Nanobody substitutions against ribosomal protein bS20

The target is small ribosomal subunit protein bS20 from Bacteroidota.

Target sequence: MANHKSALKRIRSNEAKRLRNRYQAKTTRTFIKRLRNTEDKAAAQELLKEVTSMLDKLAKKNIIHKNNAANKKSKLTKMVNALG

Starting nanobody, numbered sequentially along the chain: QVQLVETGGGLVQAGGSLRLSCAASGNISSLKAMGWFRQAPGKQRELVAAIHHFGIEMYADSVKGRFTISRDNTKGSVYLQMNSLKPEDTAVYYCAADDQVVFGFDWDYWGRGTQVTVSS

A model of the two together, with the target as the first chain:
Amino acid sequence: MANHKSALKRIRSNEAKRLRNRYQAKTTRTFIKRLRNTEDKAAAQELLKEVTSMLDKLAKKNIIHKNNAANKKSKLTKMVNALG
Amino acid sequence: QVQLVETGGGLVQAGGSLRLSCAASGNISSLKAMGWFRQAPGKQRELVAAIHHFGIEMYADSVKGRFTISRDNTKGSVYLQMNSLKPEDTAVYYCAADDQVVFGFDWDYWGRGTQVTVSS
């Protein structure tokens, strides 16, 4: 009885976590796309702050590998620094 | 504190349109995102659309191309234009707001919800 209810609660909790993780990953990809299409340096610097925070959070939650997060942050930072 | 009040729900025929409005009041300058969730009977509450900092819009795949989120910069309101409505869109729609940088299911502020019913 309790084991069945615990298993059902765990299944629902894991599904909720998976949906949250997918949303967060999708949101991060969308912000990165916007950043890559931003030509104004000041606007890009503000957006880079948000993207960096998102990548750090995804890595901390093990949604992406931290090496992938570091690589993306480095490339995006170089891109923003090279603007006008 | 932030208070959210939804309006615009109702009964509509399949193929029809509705526009939901959400008025935000209180300490709204700290908000990073506003959006719409929905919950159909027997289903989990799901994100429908969100508008984030810098005007970035997010949509559930099931509503992409049919629903449009927008925000009135002067009124602190968020809107959901729902076109080409289907019976599967029937749900209680909730306005939500978030003051966090990284978004998830930890949306801090919720309205009471408004019923949308799409008849065939």
């Amino acid at each position: 009885m309790a084991n069945h209810k615990s298993a059902l609660k765990r299944i629902r909790s894991n599904e909720a976590k998976r949906l949250r993780n997918r949303y967060q990953a999708k949101t991060t990809r969308t912000f990165i796309k916007r950043l890559r299409n931003t030509e104004d340096k000041a606007a890009a610097q503000e957006l880079l702050k948000e993207v960096t925070s998102m990548l750090d959070k995804l890595a901390k939650k093990n949604i992406i590998h931290k090496n992938n997060a570091a690589n993306k942050k480095s490339k995006l930072t170089k891109m923003v620094n090279a603007l006008g | 504190q932030v208070q959210l009040v939804e309006t615009g729900g109702g009964l509509v025929q399949a193929g029809g349109s509705l526009r939901l409005s959400c008025a935000a009041s209180g300490n709204i300058s700290s908000l990073k995102a506003m959006g719409w969730f929905r919950q159909a009977p027997g289903k989990q509450r799901e994100l429908v659309a969100a508008i984030h900092h810098f005007g970035i819009e997010m949509y559930a795949d099931s509503v992409k191309g049919r629903f449009t989120i927008s925000r009135d910069n002067t009124k602190g309101s968020v809107y959901l234009q729902m076109n080409s409505l289907k019976p599967e869109d029937t749900a209680v729609y909730y306005c939500a707001a978030d003051d966090q940088v990284v978004f998830g299911f930890d949306w801090d502020y919720w309205g009471r919800g408004t019923q949308v019913t799409v008849s065939s």

All structures and binding outcomes here come from computation, and none has been measured.

1. What does V102L do to the starting design, where the binder's Val102 in CDR3 packs against target Met54? Prediction: The variant underperforms in silico. It has no reliable pose, so the extra bulk may fit poorly with its present neighbours.

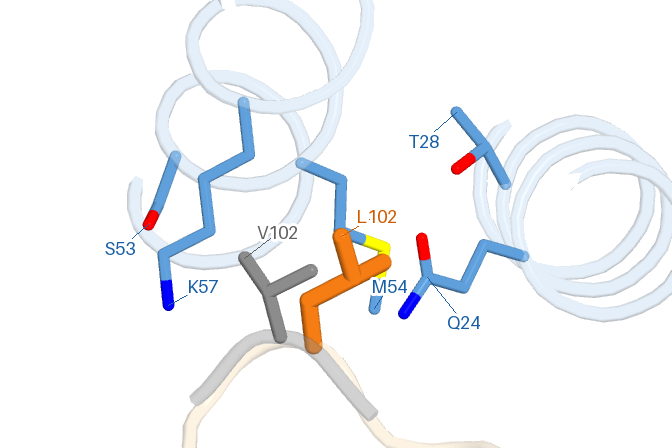
V102L beside target Gln24, Met54 and Lys57, with the old side chain gray, the new one orange and target residues blue. These views use one predicted model apiece and draw its polar contacts as dashes; a bond that most other predictions lack is treated as absent in the text.

2. The binder's Phe105, also in CDR3, lies against target Leu19 and Arg20. What follows from F105V? Prediction: The modelled interaction is about as strong as before. Valine keeps no steady contact, but the pose shifts and binder Val101 meets target Phe31, which may compensate.

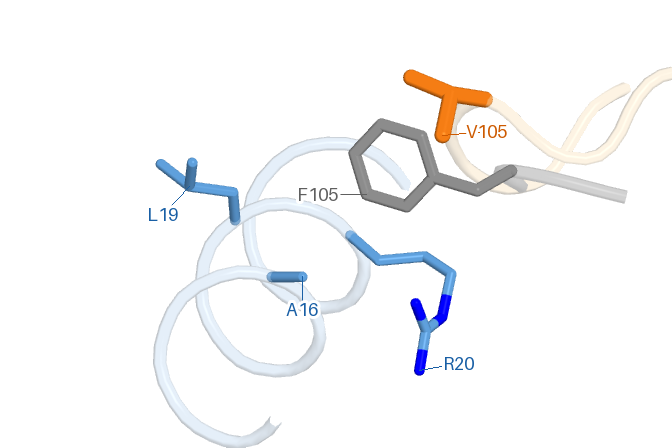
F105V with target Ala16, Leu19 and Arg20.

3. How does A50Y+F54V+Y59N+F105D fare? In the binder's CDR2, Ala50 grazes target Tyr23, Phe54 packs on Glu46, Leu47 and Glu50, and backbone hydrogen bonds join Phe54 to Arg34 and Tyr59 to Lys26. Binder Phe105 covers target Leu19 and Arg20. Prediction: The set is expected to give a weaker binder, with no dependable pose. Lost aromatic packing is a plausible cause, though no single substitution can be blamed.

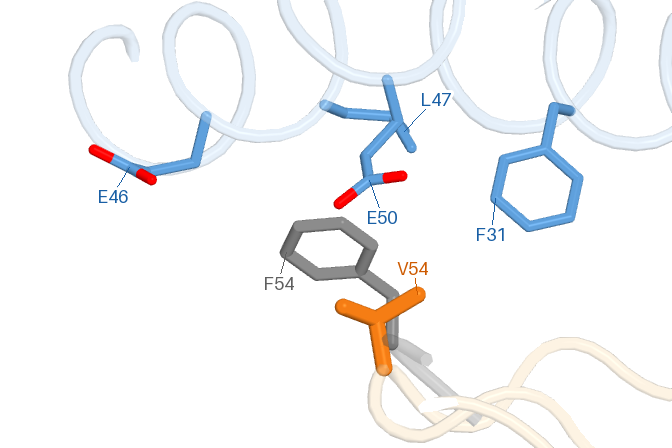
F54V laid onto the earlier pose, with target Phe31, Glu46, Leu47 and Glu50.

4. What happens with M58Y, given that the binder's Met58 in CDR2 rests on target Lys26, Thr27 and Thr30? Prediction: Computed binding hardly changes. Tyrosine packs on target Tyr23 and Lys26, while binder Phe103 loses its backbone hydrogen bond to target Gln24. Gains and losses seem to cancel.

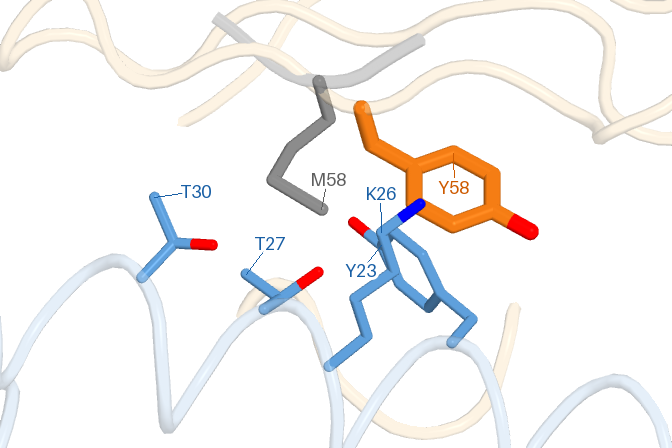
M58Y with target Tyr23, Lys26, Thr27 and Thr30.

5. Binder Gly55 in CDR2 only brushes target Arg34. What is the effect of G55N? Prediction: The variant is level with the running best in silico. Asparagine makes the same faint contact, so its amide apparently adds little.

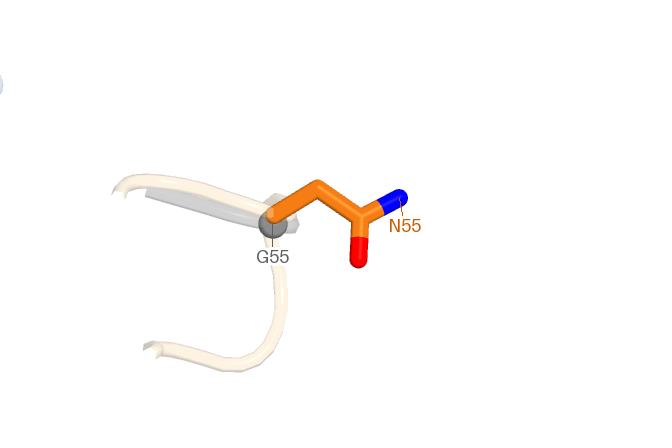
G55N, with no target residue near enough to draw.

6. What comes of I56V, where the binder's Ile56 in CDR2 packs against target Phe31 and Arg34? Prediction: The modelled interaction gets weaker, and no convincing pose emerges. Valine is just one carbon smaller, which suggests that this spot needs a close hydrophobic fit.

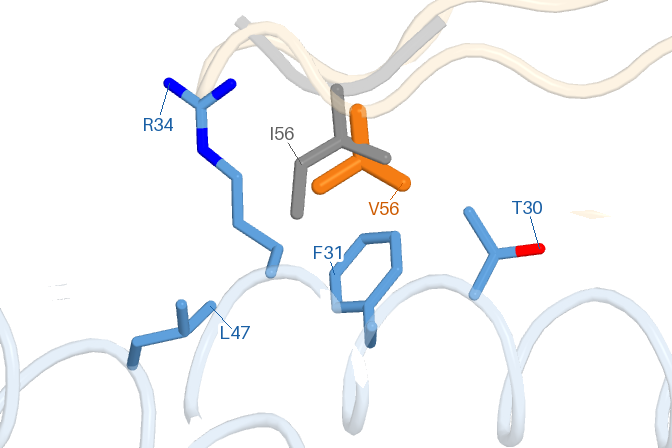
I56V with target Thr30, Phe31, Arg34 and Leu47.

7. The binder's His52 in CDR2 hydrogen-bonds to target Tyr23 and packs on Phe31. How does H52P compare? Prediction: It is predicted to weaken binding, leaving the pose uncertain. Proline removes the flat ring next to Phe31 and restricts the backbone, and either could matter.

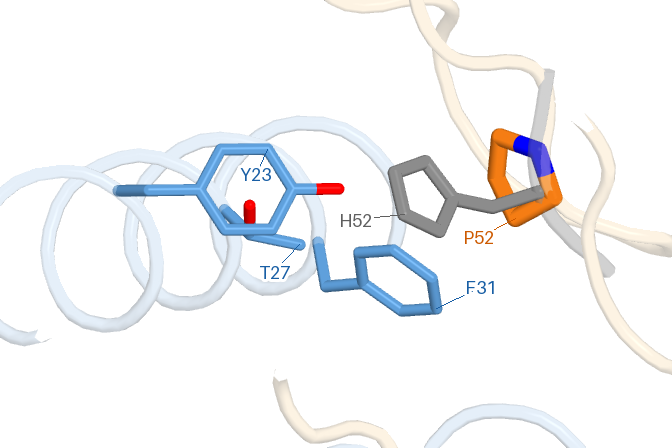
H52P laid onto the earlier pose, with target Tyr23, Thr27 and Phe31.

8. What about I56Q+V101K? Binder Ile56 sits on target Phe31 and Arg34, while binder Val101 in CDR3 lightly touches target Glu50, Ser53 and Met54. Prediction: The pair underperforms in silico and yields no trustworthy pose. Both substitutions bring polar groups to a largely hydrophobic patch, a likely cost that cannot be divided between them.

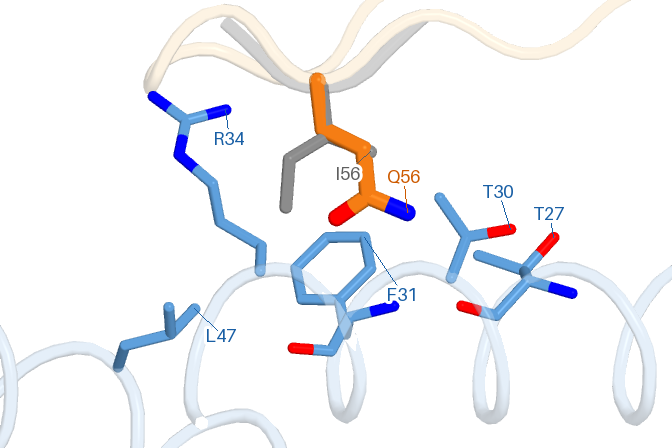
I56Q laid onto the earlier pose, with target Thr27, Thr30, Phe31, Arg34 and Leu47.

9. Binder Gly104 skims target Arg20, Tyr23 and Gln24, and binder Phe105 packs on Leu19 and Arg20. What does G104A+F105A do? Prediction: Expected binding stays much the same. Ala104 has no lasting contact, Ala105 packs on target Arg20, and a shift in pose again brings binder Val101 against target Phe31. The ring at 105 appears dispensable.

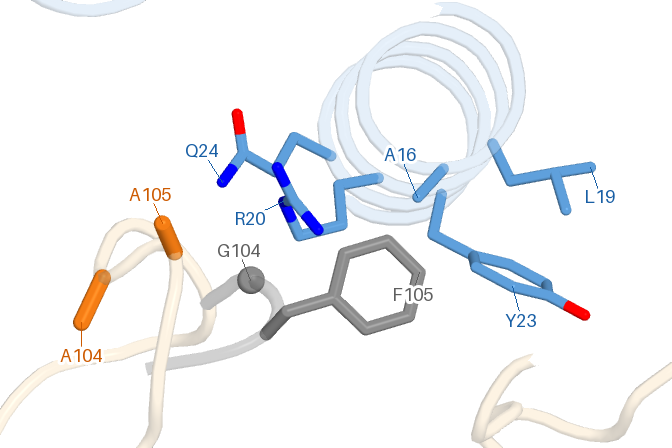
G104A+F105A with target Leu19, Arg20, Tyr23 and Gln24.

10. How does H52F+V101I+V102L+W107Y fare? Binder His52 engages target Tyr23 and Phe31, and Val101 grazes target Glu50, Ser53 and Met54. Binder Val102 packs on target Met54, and Trp107 in CDR3 brushes Tyr23. Prediction: The combination outperforms in silico and becomes the running best, the first change to be kept. In a shifted pose, Phe52 packs on target Thr27 and Phe31, and Ile101 on Phe31, Glu50 and Met54. Leu102 and Tyr107 have no steady contact, and binder Phe103 loses its backbone bond to target Gln24. Fuller hydrophobic cover of Phe31 may explain the gain, but no substitution earns the credit alone. V102L, unfavorable by itself, is tolerated in this company.

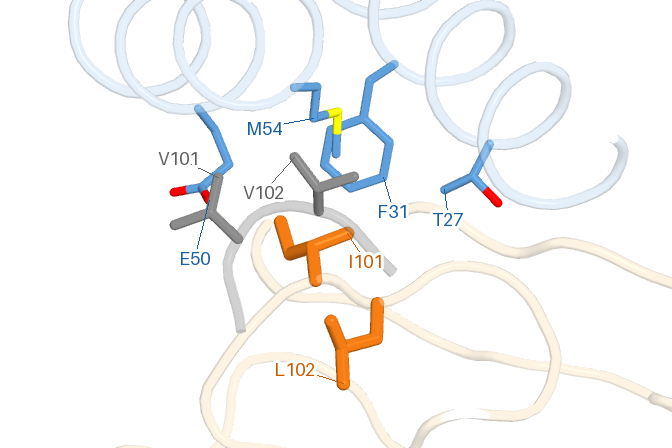
V101I and V102L with target Thr27, Phe31, Glu50 and Met54, the old binder laid onto the new pose.

11. In the running best, binder Gly55 barely reaches target Arg34, and binder Phe105 lies on target Leu19 and Tyr23. What does G55D+F105L bring? Prediction: The modelled interaction gets stronger, and both substitutions are carried forward. Asp55 forms a backbone hydrogen bond with target Arg34 and Leu105 packs on Tyr23, although binder Met58 loses target Thr30. The new bond and a negative charge near arginine could help, but this round does not separate the two substitutions.

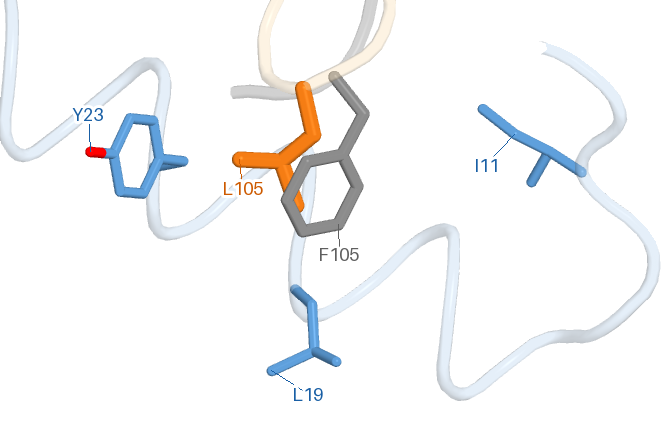
F105L with target Ile11, Leu19 and Tyr23.

12. What is the effect of H53T, now that the binder's His53 in CDR2 only grazes target Phe31? Prediction: It is predicted to strengthen binding and joins the running best. Threonine touches Phe31 just as lightly, so the contacts do not explain the gain. A compact side chain may suit the loop.

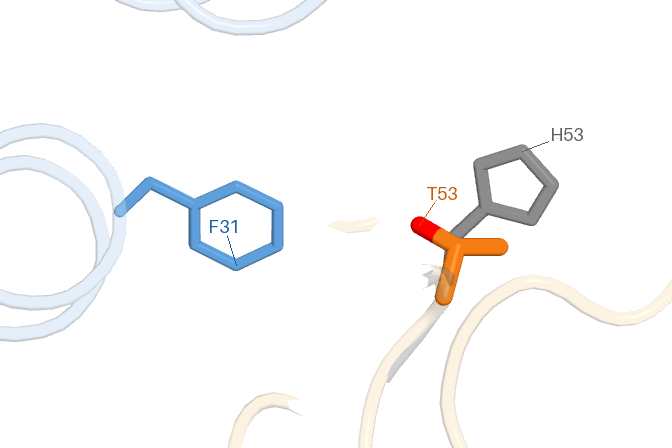
H53T with target Phe31.

13. What follows from F52D+Y59L+D106G+Y109L? Binder Phe52 packs on target Thr27 and Phe31, and Tyr59 makes a backbone hydrogen bond with target Lys26. Binder Asp106 and Tyr109 in CDR3 have no steady contact. Prediction: This is expected to be a far weaker binder, and no reliable pose is found. Putting a charge where a ring covered Phe31 is the likeliest cause, though the other substitutions may contribute.

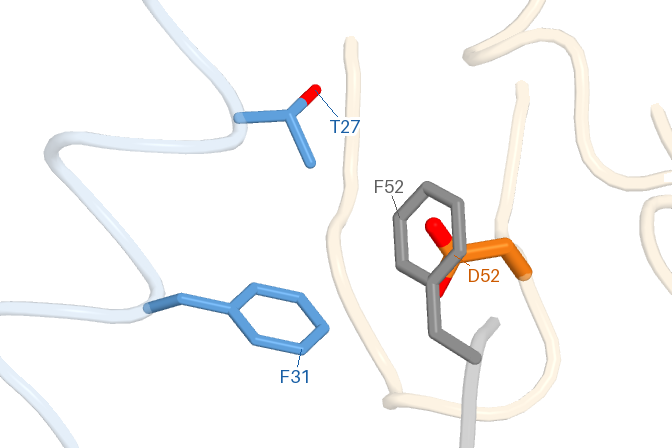
F52D with target Thr27 and Phe31.

14. Binder Asp106 has no regular partner on the target. What does D106Y do? Prediction: Modelled binding is essentially unchanged, so the running best keeps aspartate. Tyrosine packs on target Ala7 and Ile11, but these contacts outside the main patch seem to be worth little.

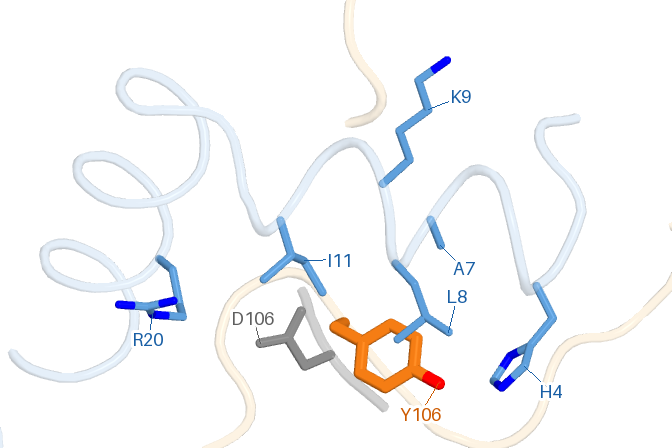
D106Y with target His4, Ala7, Leu8, Ile11 and Arg20.

15. How does T53M+D106Y compare, with binder Thr53 just touching target Phe31 and Asp106 lacking a steady contact? Prediction: The pair is predicted to weaken binding. Met53 only brushes target Phe31 and Glu50, and Tyr106 grazes Ala16. Since D106Y alone was neutral, the longer side chain at 53 is the probable cause.

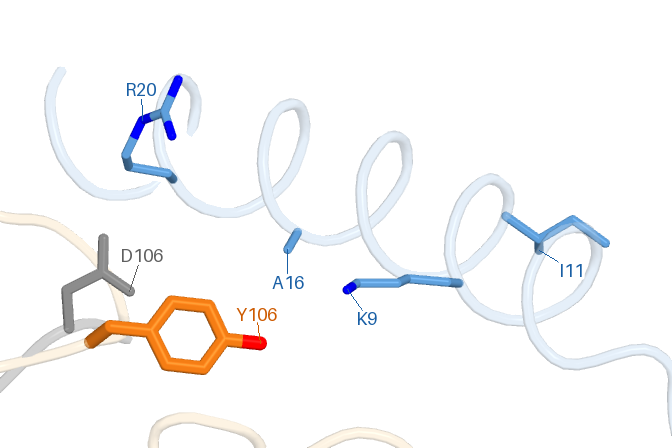
D106Y with target Lys9, Ile11, Ala16 and Arg20.

16. The binder's Phe103 in CDR3 now makes only glancing contact with target Gln24. What comes of F103P? Prediction: The variant outperforms in silico and takes over as the running best. Proline keeps the same slight contact, so the interface offers no direct explanation. It may hold CDR3 in a useful shape.

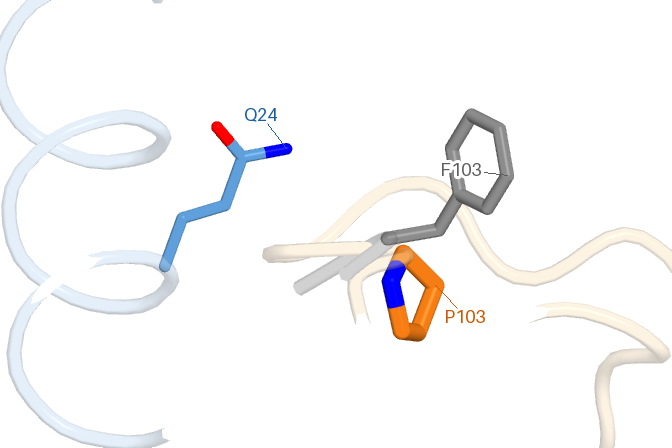
F103P with target Gln24.

17. What happens with D99S, at a binder CDR3 position that has no steady target contact? Prediction: Computed binding remains about the same, and Asp99 stays. Serine finds no partner either, so the charge here probably matters little.

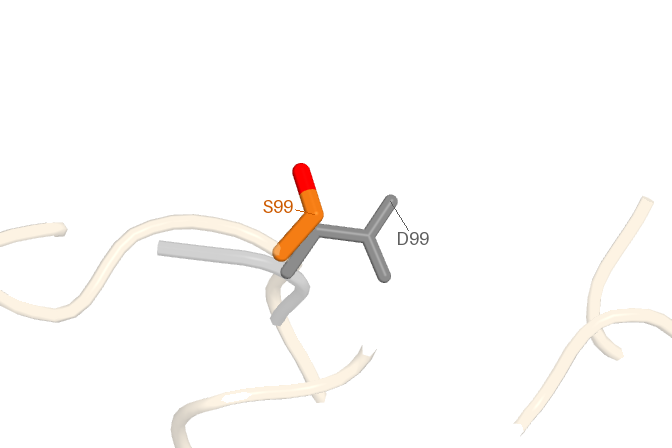
D99S, with no target residue close enough to show.

18. Binder Ile56 is packed against target Thr30, Phe31 and Arg34. How does I56Y fare? Prediction: The modelled interaction gets much weaker, with no credible pose. The ring is probably too bulky. Together with the valine result, this suggests a site closely matched to isoleucine.

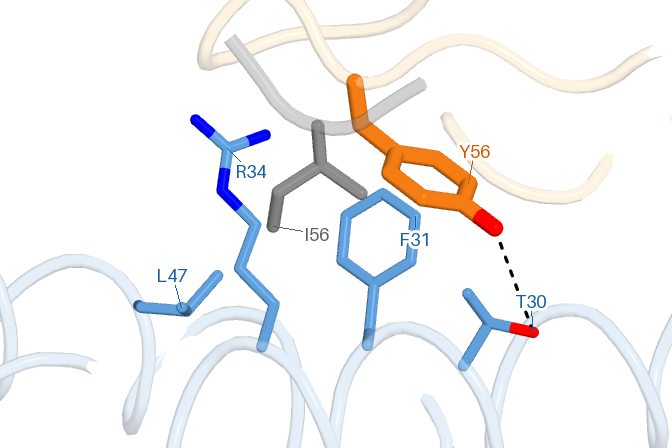
I56Y with target Thr30, Phe31, Arg34 and Leu47.

The best design overall comes from round 16 and carries H52F+H53T+G55D+V101I+V102L+F103P+F105L+W107Y. It has a confidently modelled interface and is expected to be a far stronger binder than the starting nanobody.

Final sequence: QVQLVETGGGLVQAGGSLRLSCAASGNISSLKAMGWFRQAPGKQRELVAAIFTFDIEMYADSVKGRFTISRDNTKGSVYLQMNSLKPEDTAVYYCAADDQILPGLDYDYWGRGTQVTVSS

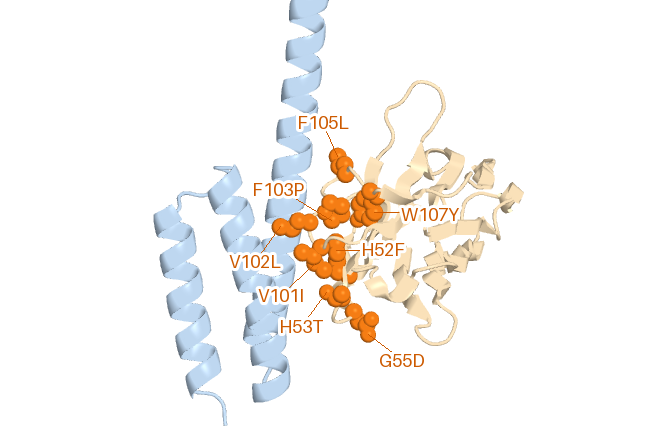
The whole final complex, with the target pale blue, the binder pale orange and the side chains that differ from the start as orange spheres.

What does this target want from a binder? The predictions favor close hydrophobic packing on its helical surface, centred on Phe31. The binder surrounds that residue with an aromatic ring at 52 and isoleucines at 56 and 101. Binder Phe54 covers target Glu46, Leu47 and Glu50, while Leu102 ends up against target Gln24, Thr27, Met54 and Lys57. Binder Leu47 and Leu105 meet target Tyr23, and Met58 rests on Lys26 and Thr27, though positions 58 and 105 accept other side chains.

The favored polar contacts are backbone hydrogen bonds, linking binder Phe54 and Asp55 to target Arg34, Tyr59 to Lys26, and Leu102 to Gln24. The predictions also prefer a compact threonine at binder position 53 and proline at 103, although neither touches much of the target. They argue against shrinking or enlarging Ile56, against proline at 52 and, less directly, against methionine at 53 or polar replacements around target Phe31. The substitutions tried singly at binder positions 99 and 106 bring no predicted benefit.